User: Which surface of the DUF3293 domain-containing protein from Actinomycetota does this nanobody cover, and what does the binder put against it? Both chains are numbered sequentially from their first residue as shown, so the nanobody's positions don't follow an antibody numbering scheme.
Target sequence: MSQDSTPHLPERPGGAVVLFGEPQIGADGDAWIYLATQITITVEGDQLSASQAVKRLGAPLHLVTAWNPGGERPTDLVNSQNNLLLQETLMEYTNQIWLAVGRDADSPHQEDGFAFAGVDRATAIAIGEEYRQVAIFELTEAQQIVLSCDSTWAVARPIP
Starting nanobody, the first parent sequence: QVQLQESGGGLVQAGGSLRLSCAASGSKFRRYIMGWYRQAPGKQRELVAVIGQVEAAYADSVKGRFTISRDNAKNTVYLQMDSLRPEDTAVYYCNAIPRRRRPREYWGQGTQVTVSS

The two are predicted to dock like this:
Amino acid sequence: MSQDSTPHLPERPGGAVVLFGEPQIGADGDAWIYLATQITITVEGDQLSASQAVKRLGAPLHLVTAWNPGGERPTDLVNSQNNLLLQETLMEYTNQIWLAVGRDADSPHQEDGFAFAGVDRATAIAIGEEYRQVAIFELTEAQQIVLSCDSTWAVARPIP
Amino acid sequence: QVQLQESGGGLVQAGGSLRLSCAASGSKFRRYIMGWYRQAPGKQRELVAVIGQVEAAYADSVKGRFTISRDNAKNTVYLQMDSLRPEDTAVYYCNAIPRRRRPREYWGQGTQVTVSS
């Protein structure tokens, strides 16, 4: 069924594709909502978009947050505590780590996290799972990719 | 195992200052994420401030008034509390989380802070 459109996916971001699996749509943890996230990465004080960060730092980049584990909504301070633990975890794998923020296009909601390089996809997914995240980001020269932490689906759009 | 001992609590008038200390046992102190919690009578324990290797974060209710710091050579974390308010009255607990042993946490016995109006 290579050309069977998914007509029940009418609100996906422009240019978005399903890379594999059956992403969750239309509920909390909606894959298109994750994919629409606006990413900013801070490099030496400069606030970069996803594509700017890849051009400057190389691909792939992975992004993980420790905010809101398991879909819970703890206080911002508890989320910050979780991110300090995540940062310590990342430092065991790489010293190429940058602050990152993911924001909803339609709300003031944002989540702090980290972009990092020098870590393969499988390891980045495992780190996201350790911090009870539904999904992580991978940035390539061409795409912003959302990878489920249970490795059952992935979606992508052109890198913004 | 790590053991934590708080000190520096006491009675202070509103607007005053106190400095809490938390001494930790063990040579691996710099690997812990350190935090201060407080528990007022009849309320749940709440995180007040947290510090990793360098970076710190604070509850909104204490930002600008409290400062967390650590001295890895002395295995000690501090909470400088300025511009104290009666609402800050609580037992303050030090806590340590080793990154490798989440969710295992270590807690001190607590130190009472009482802020009179």

Expert: It covers a largely helical surface with two characters. One part is greasy, with the target's L77, V78, L84 and L85 beside the polar S80 and Q81. The other is acidic, with the target's E88, E92 and E130 near T89, M91 and Y93. In the starting binder, I33 in CDR1, V50 in CDR2 and I97 in CDR3 lie on the greasy part, helped by the framework residue L47. R99 and R100 in CDR3 both form salt bridges with the target's E92. Everything said here about structure and binding is a plausible prediction from a structural model, and none of it has been tested by experiment. At each step, a change joins the parent sequence only if it is predicted to bind better.

User: The first step makes two substitutions, V to Y at position 54 in CDR2 and R to G at position 99 in CDR3. Is predicted binding to the target preserved, improved or reduced?

Expert: Improved, by a large margin in the model. V54 has no lasting contact with the target, and neither does Y54. R99 gives up its salt bridge with the target's E92 and its contact with E88, and G99 merely brushes L85. Elsewhere, the binder's Q53 gains a hydrogen bond to the target's E88, while R100 gains a contact with T89 and a salt bridge with E130. Removing one of two neighboring positive charges may let the other settle better, but the two substitutions are not separated. Both Y54 and G99 are carried forward.

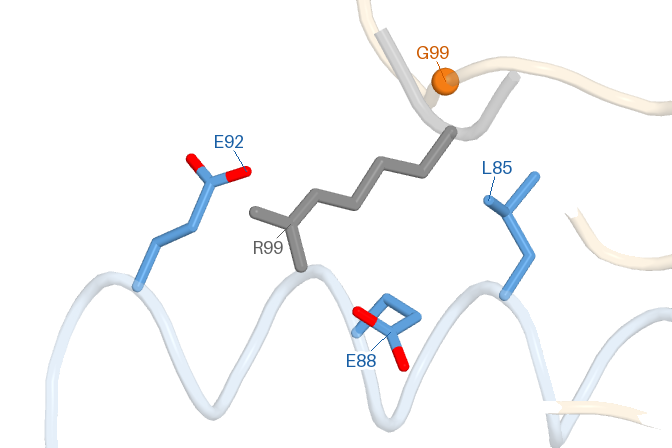
Close-up of R to G at position 99, with the old side chain in gray, the new one in orange and the target's L85, E88 and E92 in blue. Throughout, dashed lines are the polar contacts of just the one model drawn; the discussion ignores those that don't recur across predictions.

User: Next come R to N at position 31 and I to L at position 33, both in CDR1. Is it true that they would leave predicted binding unaffected?

Expert: No, binding is predicted to drop sharply. In the parent sequence, R31 lightly touches the target's E88, and I33 rests on L84 and L85. With both changed, the model no longer places the binder dependably, so there are no new contacts to compare. Losing a positive charge near acidic residues probably doesn't help, but the step can't say which substitution does the harm. R31 and I33 stay.

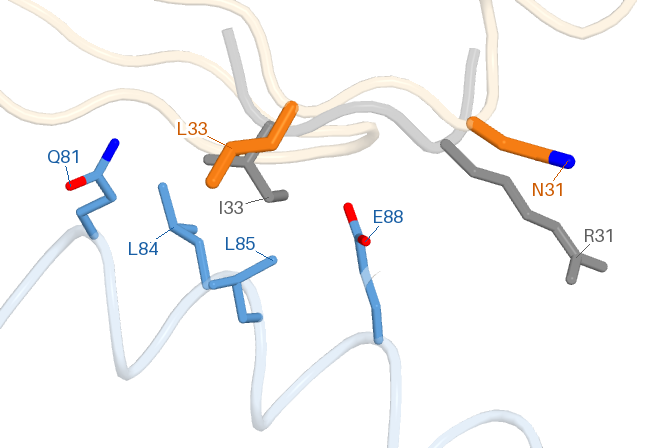
Close-up of R to N at position 31 and I to L at position 33, with the target's Q81, L84, L85 and E88.

User: Is the pair Y to F at position 54 and G to S at position 99 a gain-of-affinity substitution, as far as the model can tell?

Expert: No, predicted affinity is about the same. F54 settles against the target's M91, where Y54 had no lasting contact, and S99 touches L85 as lightly as G99 did. The likely reason is that both changes are mild: F keeps the aromatic ring of Y, and S is still small. The parent sequence keeps Y54 and G99.

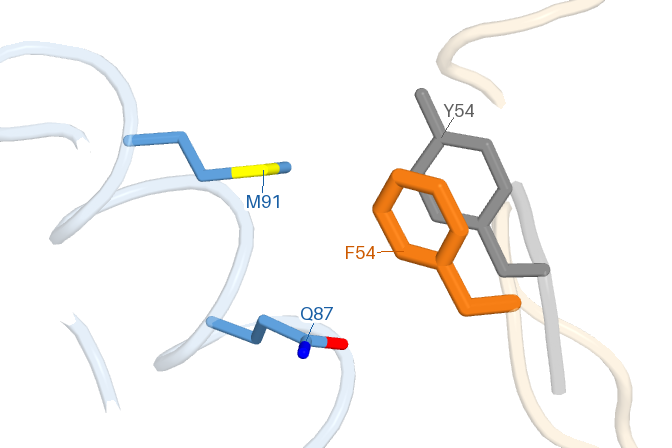
Close-up of Y to F at position 54, with the target's Q87 and M91.

User: Now two CDR2 residues become isoleucine together, V to I at position 50 and A to I at position 57. Is predicted binding higher or lower afterwards?

Expert: Lower, and by a lot, according to the model. V50 sits on the target's Q81 and L84, and A57 lightly touches L77 and S80. After the double change, the predicted complex is no longer reliable. Both substitutions add greasy bulk, yet nothing in the contacts shows which one is at fault. Neither is kept.

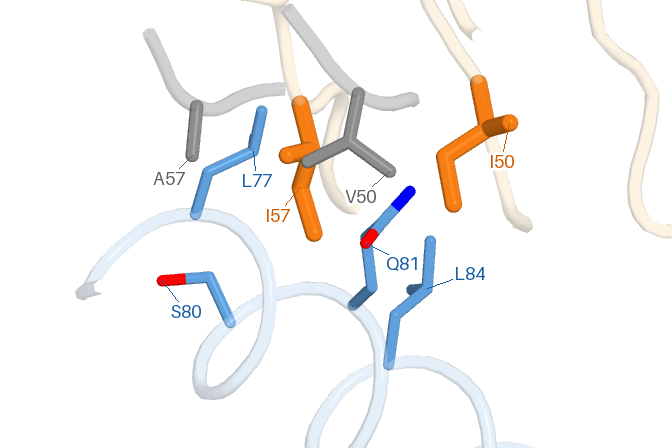
Close-up of V to I at position 50 and A to I at position 57, with the target's L77, S80, Q81 and L84.

User: Then take A to I at position 57 alone, with V50 left in place. Is predicted binding preserved, improved or reduced?

Expert: Reduced, again by a large margin in the prediction. The light contact of A57 with the target's L77 and S80 is replaced by no trustworthy placement at all. This substitution is therefore enough by itself to spoil the modelled complex, and the effect of V to I at position 50 remains unknown. Isoleucine's branched shape may suit this spot poorly, though the contacts can't confirm it. A57 stays.

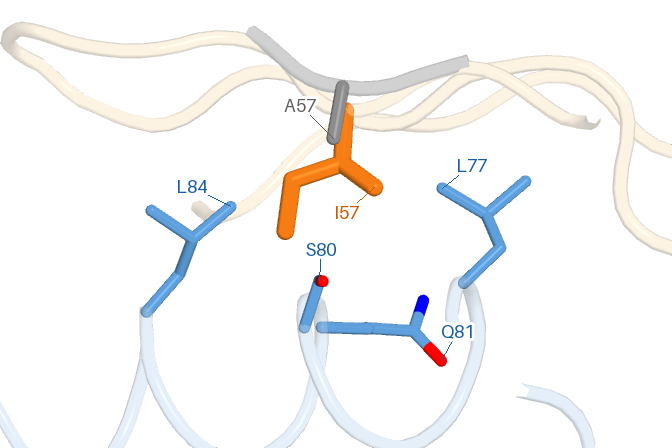
Close-up of A to I at position 57, with the variant laid onto the earlier design's pose and the target's L77, S80, Q81 and L84 shown.

User: Is it true that E to N at position 55, also in CDR2, would leave predicted binding unaffected?

Expert: Yes, it is expected to be essentially unaffected. E55 lies against the target's L84, while the shorter N55 only skims L84 and Q87. A charged side chain beside a leucine has no partner for its charge there, so this contact probably contributes little. With no predicted gain, the parent sequence keeps E55.

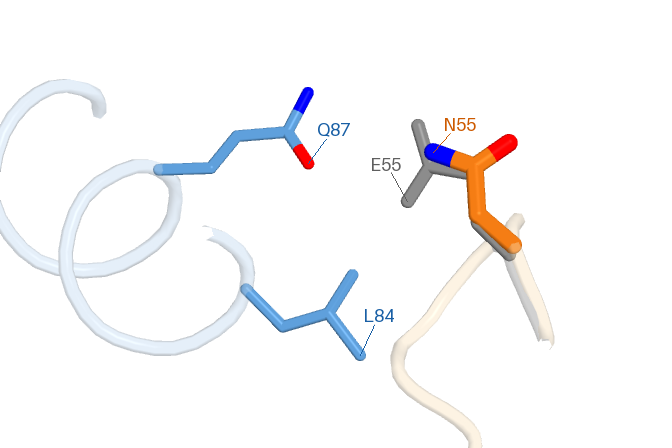
Close-up of E to N at position 55, with the target's L84 and Q87.

User: Is Q to N at position 53 in CDR2 predicted to be a gain-of-affinity substitution?

Expert: No, it is predicted to reduce affinity, plainly though not drastically. Q53 makes a hydrogen bond to the target's E88 and rests against it. N53 keeps only a glancing contact, and the binder's Y37 also loses its hydrogen bond to the target's Q81. Asparagine has the same amide group on a shorter side chain, so it probably doesn't reach E88 as well. Q53 stays.

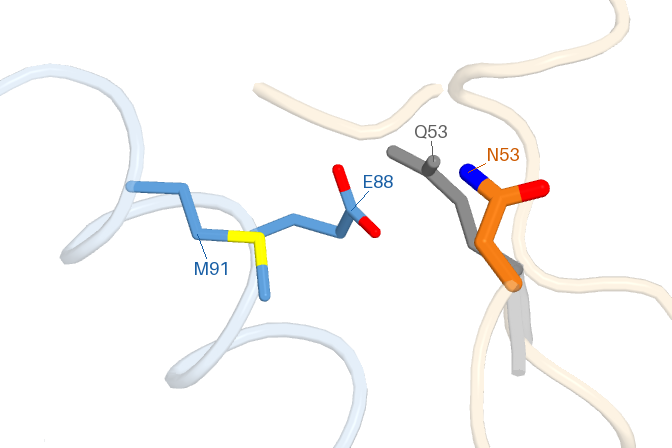
Close-up of Q to N at position 53, with the target's E88 and M91.

User: The next step joins R to F at position 31 in CDR1 with I to V at position 51 in CDR2. Is predicted binding higher or lower?

Expert: Lower, by a large margin in the model. The listed contacts hardly explain it: R31 and F31 both graze the target's E88, and I51 and V51 both graze L84. One plausible factor is charge, since phenylalanine can't offer the positive charge that arginine brings to this acidic area. The part played by position 51 is not isolated, and both residues revert to R31 and I51.

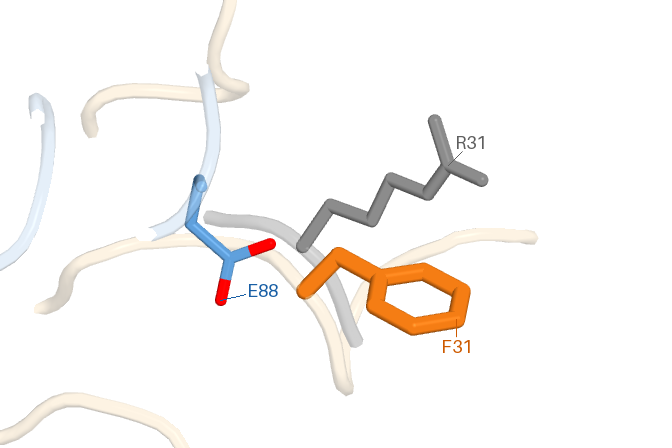
Close-up of R to F at position 31, with the target's E88.

User: What about two acids at once, I to D at position 33 in CDR1 and G to D at position 52 in CDR2? Is predicted binding preserved, improved or reduced?

Expert: Reduced, severely so in the prediction. I33 covers the target's L84 and L85, and G52 lies close to L84 with only a slight touch. With two aspartates there, the model loses any dependable arrangement. Negative charge is a poor match for leucines and gains nothing from the glutamates nearby, which likely accounts for the loss, although the two positions are not tested separately. I33 and G52 remain.

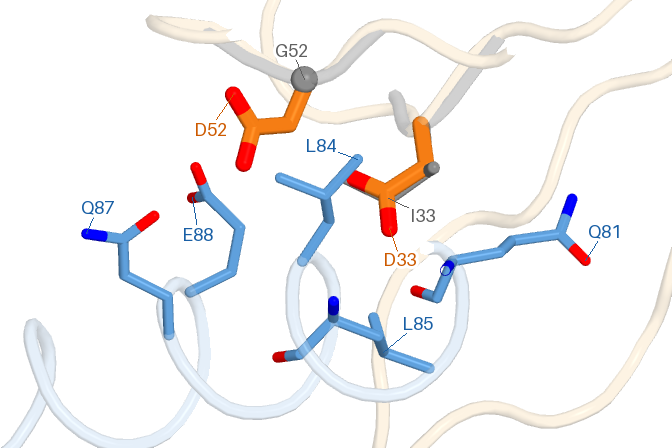
Close-up of I to D at position 33 and G to D at position 52, with the variant laid onto the earlier design's pose and the target's Q81, L84, L85, Q87 and E88 shown.

User: The same two positions now take gentler changes, I to V at position 33 and G to S at position 52. Would predicted binding be unaffected?

Expert: No, binding is predicted to rise, by a clear margin. V33 still covers the target's L84 and L85, and S52 makes a fuller contact with L84 than G52 did. Around them, the binder's R31 gains a salt bridge with the target's E92 and Y54 now leans on Q87 and E88, while I97 gives up its contact with Q81. Small side chains probably let the loops sit close to the leucines, but the credit can't be divided between the two. V33 and S52 join the parent sequence.

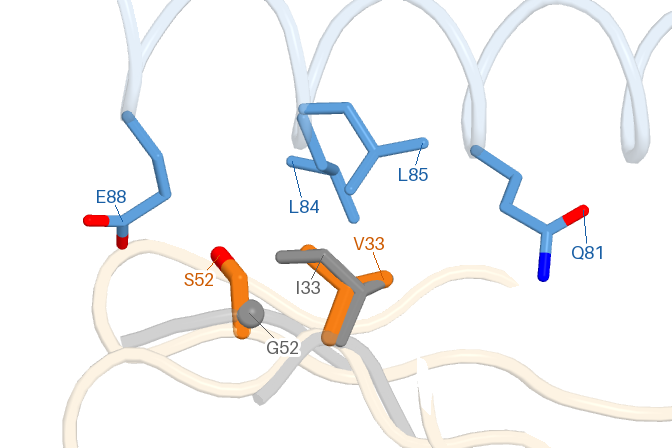
Close-up of I to V at position 33 and G to S at position 52, with the target's Q81, L84, L85 and E88.

User: Back to position 57 in CDR2, this time A to F. Is this predicted to be a gain-of-affinity substitution?

Expert: Yes, predicted affinity improves clearly. A57 only skims the target's L77 and S80, whereas F57 lies firmly against S80 and L84. In exchange, the binder's E55 leaves L84 and R100 loses its packing contact with E130. The broad aromatic ring likely covers the greasy surface better than alanine's small methyl group. This is a single change, so the predicted gain belongs to it, and F57 is carried forward.

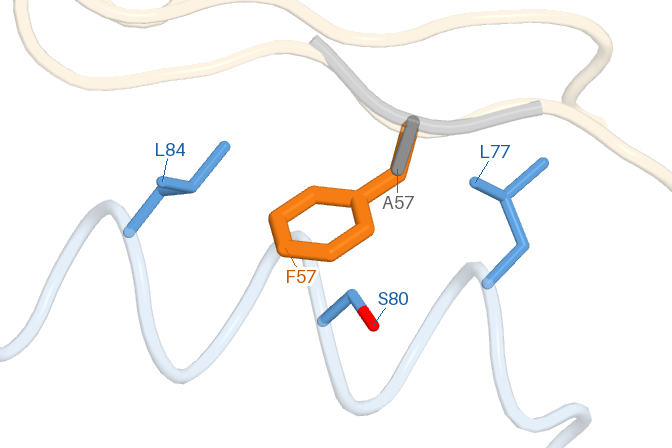
Close-up of A to F at position 57, with the target's L77, S80 and L84.

User: The parent sequence now has V33, S52, Y54, F57 and G99. Is its predicted binding higher or lower after V to Y at position 33 and S to I at position 52?

Expert: Lower, by a wide margin in the model. V33 rests on the target's L84 and L85, and S52 on L84. Once both are enlarged, no reliable placement is left. Two bulkier side chains probably crowd a close-fitting area, but the step doesn't reveal which matters more. V33 and S52 stay.

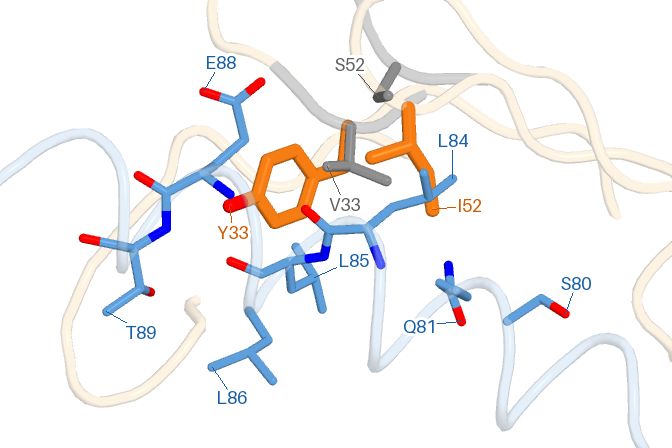
Close-up of V to Y at position 33 and S to I at position 52, with the variant laid onto the earlier design's pose and the target's S80, Q81, L84, L85, L86, E88 and T89 shown.

User: Next is Y to I at position 58, near the end of CDR2. Is predicted binding preserved, improved or reduced?

Expert: Preserved, more or less, in the prediction. Y58 makes only slight contact with the target's L77, and I58 does the same. The position seems to lie at the margin of the interface, so losing the aromatic ring costs little. Y58 is retained because the change brings no predicted gain.

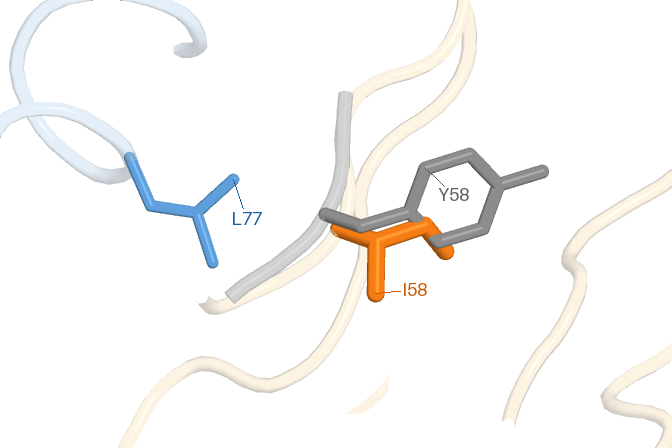
Close-up of Y to I at position 58, with the target's L77.

User: Two CDR2 residues change next, Y to V at position 54 and F to D at position 57. Is it true that predicted binding would be unaffected?

Expert: No, binding is predicted to drop heavily. Y54 leans on the target's Q87 and E88, but V54 just brushes Q87. F57 sits on S80 and L84, while D57 touches L77 and S80 and makes a hydrogen bond to S80. The binder's E55 regains its contact with L84, yet the prediction is still far worse. One hydrogen bond probably doesn't repay the loss of two aromatic side chains, whose shares remain unseparated. Y54 and F57 stay.

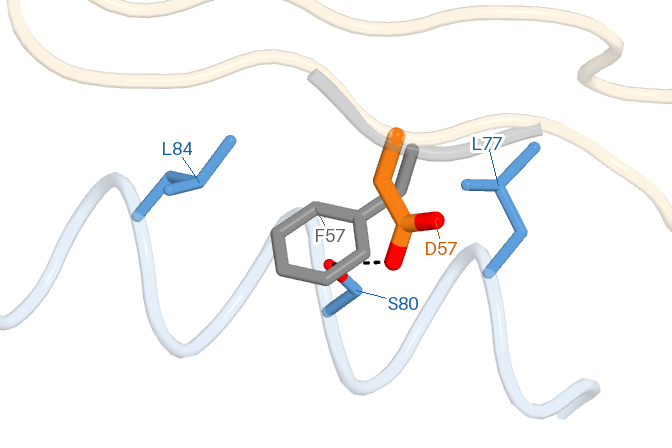
Close-up of F to D at position 57, with the target's L77, S80 and L84.

User: Is F to I at position 57, made alone, predicted to be a gain-of-affinity substitution?

Expert: No, it is predicted to reduce affinity greatly. The contacts don't explain why: I57 reaches the target's S80 and L84 as F57 does, adds L77, and E55 returns to L84. A longer contact list is evidently no guarantee of a better prediction. Isoleucine is greasy but lacks the flat ring, which may be what this spot favors. F57 is kept.

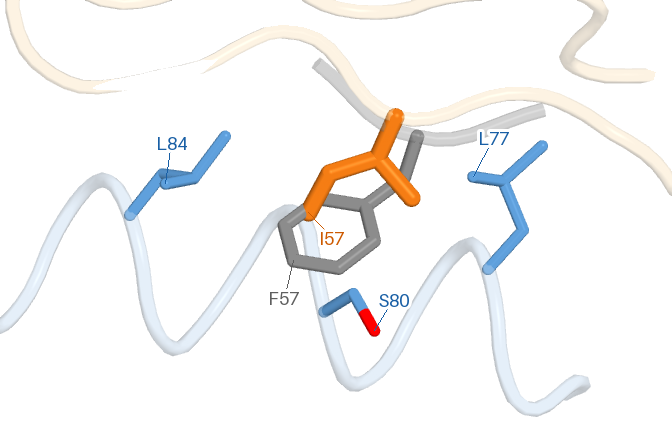
Close-up of F to I at position 57, with the target's L77, S80 and L84.

User: And Y to I at position 54 together with F to R at position 57? Is predicted binding higher or lower?

Expert: Lower, again by a large margin in the model. I54 holds on to the target's Q87 and picks up M91 but leaves E88, and R57 has only faint contact with L77, S80 and L84. Several contacts appear elsewhere: the backbone of the binder's Q53 hydrogen-bonds to E88, E55 meets L84, and I97 meets Q81. They don't rescue the prediction. A charged arginine is likely a poor substitute for phenylalanine beside a leucine, though the change at 54 may also contribute. Both revert.

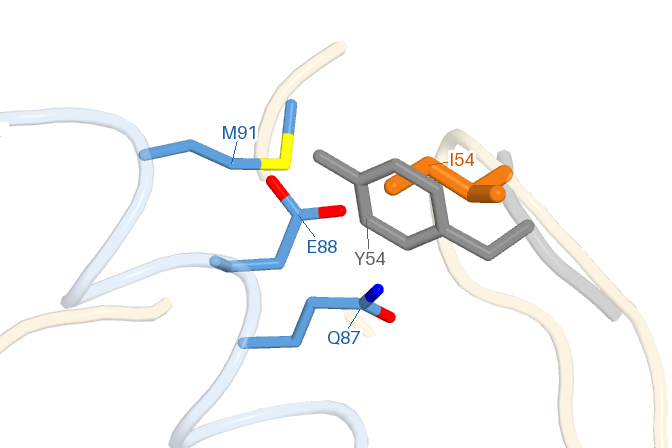
Close-up of Y to I at position 54, with the target's Q87, E88 and M91.

User: The last step pairs S to W at position 52 in CDR2 with R to I at position 100 in CDR3. Is predicted binding preserved, improved or reduced?

Expert: Reduced, and strongly, in the prediction. S52 rests on the target's L84. R100 forms salt bridges with E92 and E130, hydrogen-bonds to Y93 and lies against T89 and Y93. With W52 and I100, the model finds no dependable complex. Isoleucine can't form those salt bridges, which probably hurts, but the bulky tryptophan could be responsible too. S52 and R100 stay.

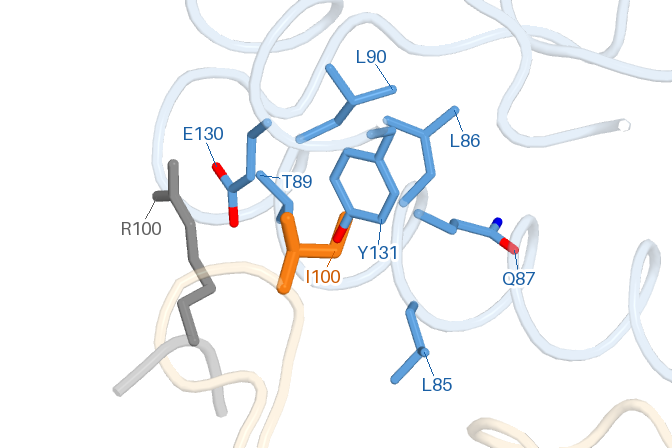
Close-up of R to I at position 100, with the variant laid onto the earlier design's pose and the target's L85, L86, Q87, T89, L90, E130 and Y131 shown.

User: So which sequence comes out best overall?

Expert: The parent sequence that took on F57 remains the best. It differs from the starting nanobody by I to V at position 33, G to S at 52, V to Y at 54, A to F at 57 and R to G at 99, and its predicted binding is far better.
Final nanobody: QVQLQESGGGLVQAGGSLRLSCAASGSKFRRYVMGWYRQAPGKQRELVAVISQYEAFYADSVKGRFTISRDNAKNTVYLQMDSLRPEDTAVYYCNAIPGRRRPREYWGQGTQVTVSS

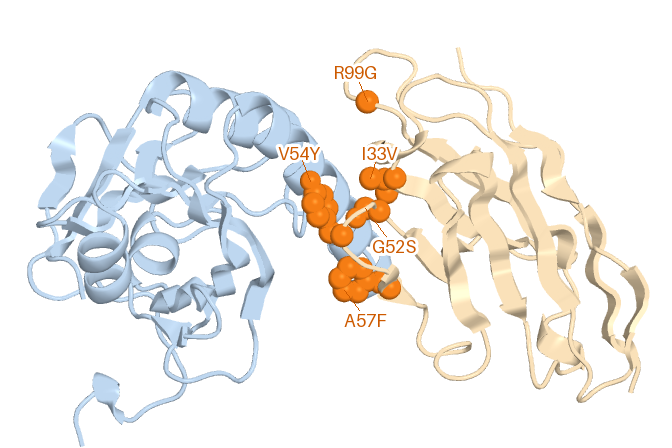
The whole final complex, with the target in pale blue, the binder in pale orange and the side chains that differ from the start as orange spheres.

User: What, then, does this target want from a binder?

Expert: The predictions favor a snug, greasy center with positive charge beside it.

Over the target's L84 and L85, they favor a small greasy residue at position 33: I and V both work, while L, D and Y all appear in failed pairs. Position 52 looks best small, as G or S; D, I and W fare badly, though always with a partner change. V50, L47 and I97 also serve the greasy patch, but 47 and 97 are never varied, and 50 is never varied alone.

Position 57 gives the clearest lesson. F is predicted to beat A, and I fails in both backgrounds tried. D and R also fail, alongside changes at 54. At 54 itself, an aromatic residue seems safest, since Y and F are predicted to be about equal.

Facing the target's E88, E92 and E130, the predictions favor arginine at 31 and 100. In the final model, R31 pairs with E88 and E92, and R100 with E92 and E130. Replacing either goes badly, though only ever in pairs. A second arginine at 99 appears unnecessary, with G or S there instead. Q53 is worth keeping for its hydrogen bond to E88, as even N is predicted to be worse.

Positions 55 and 58 look tolerant in the one change tried at each. What the predictions advise against is acid over the leucines, bulk at 33 or 52, branched isoleucine at 57, and the loss of positive charge facing the glutamates.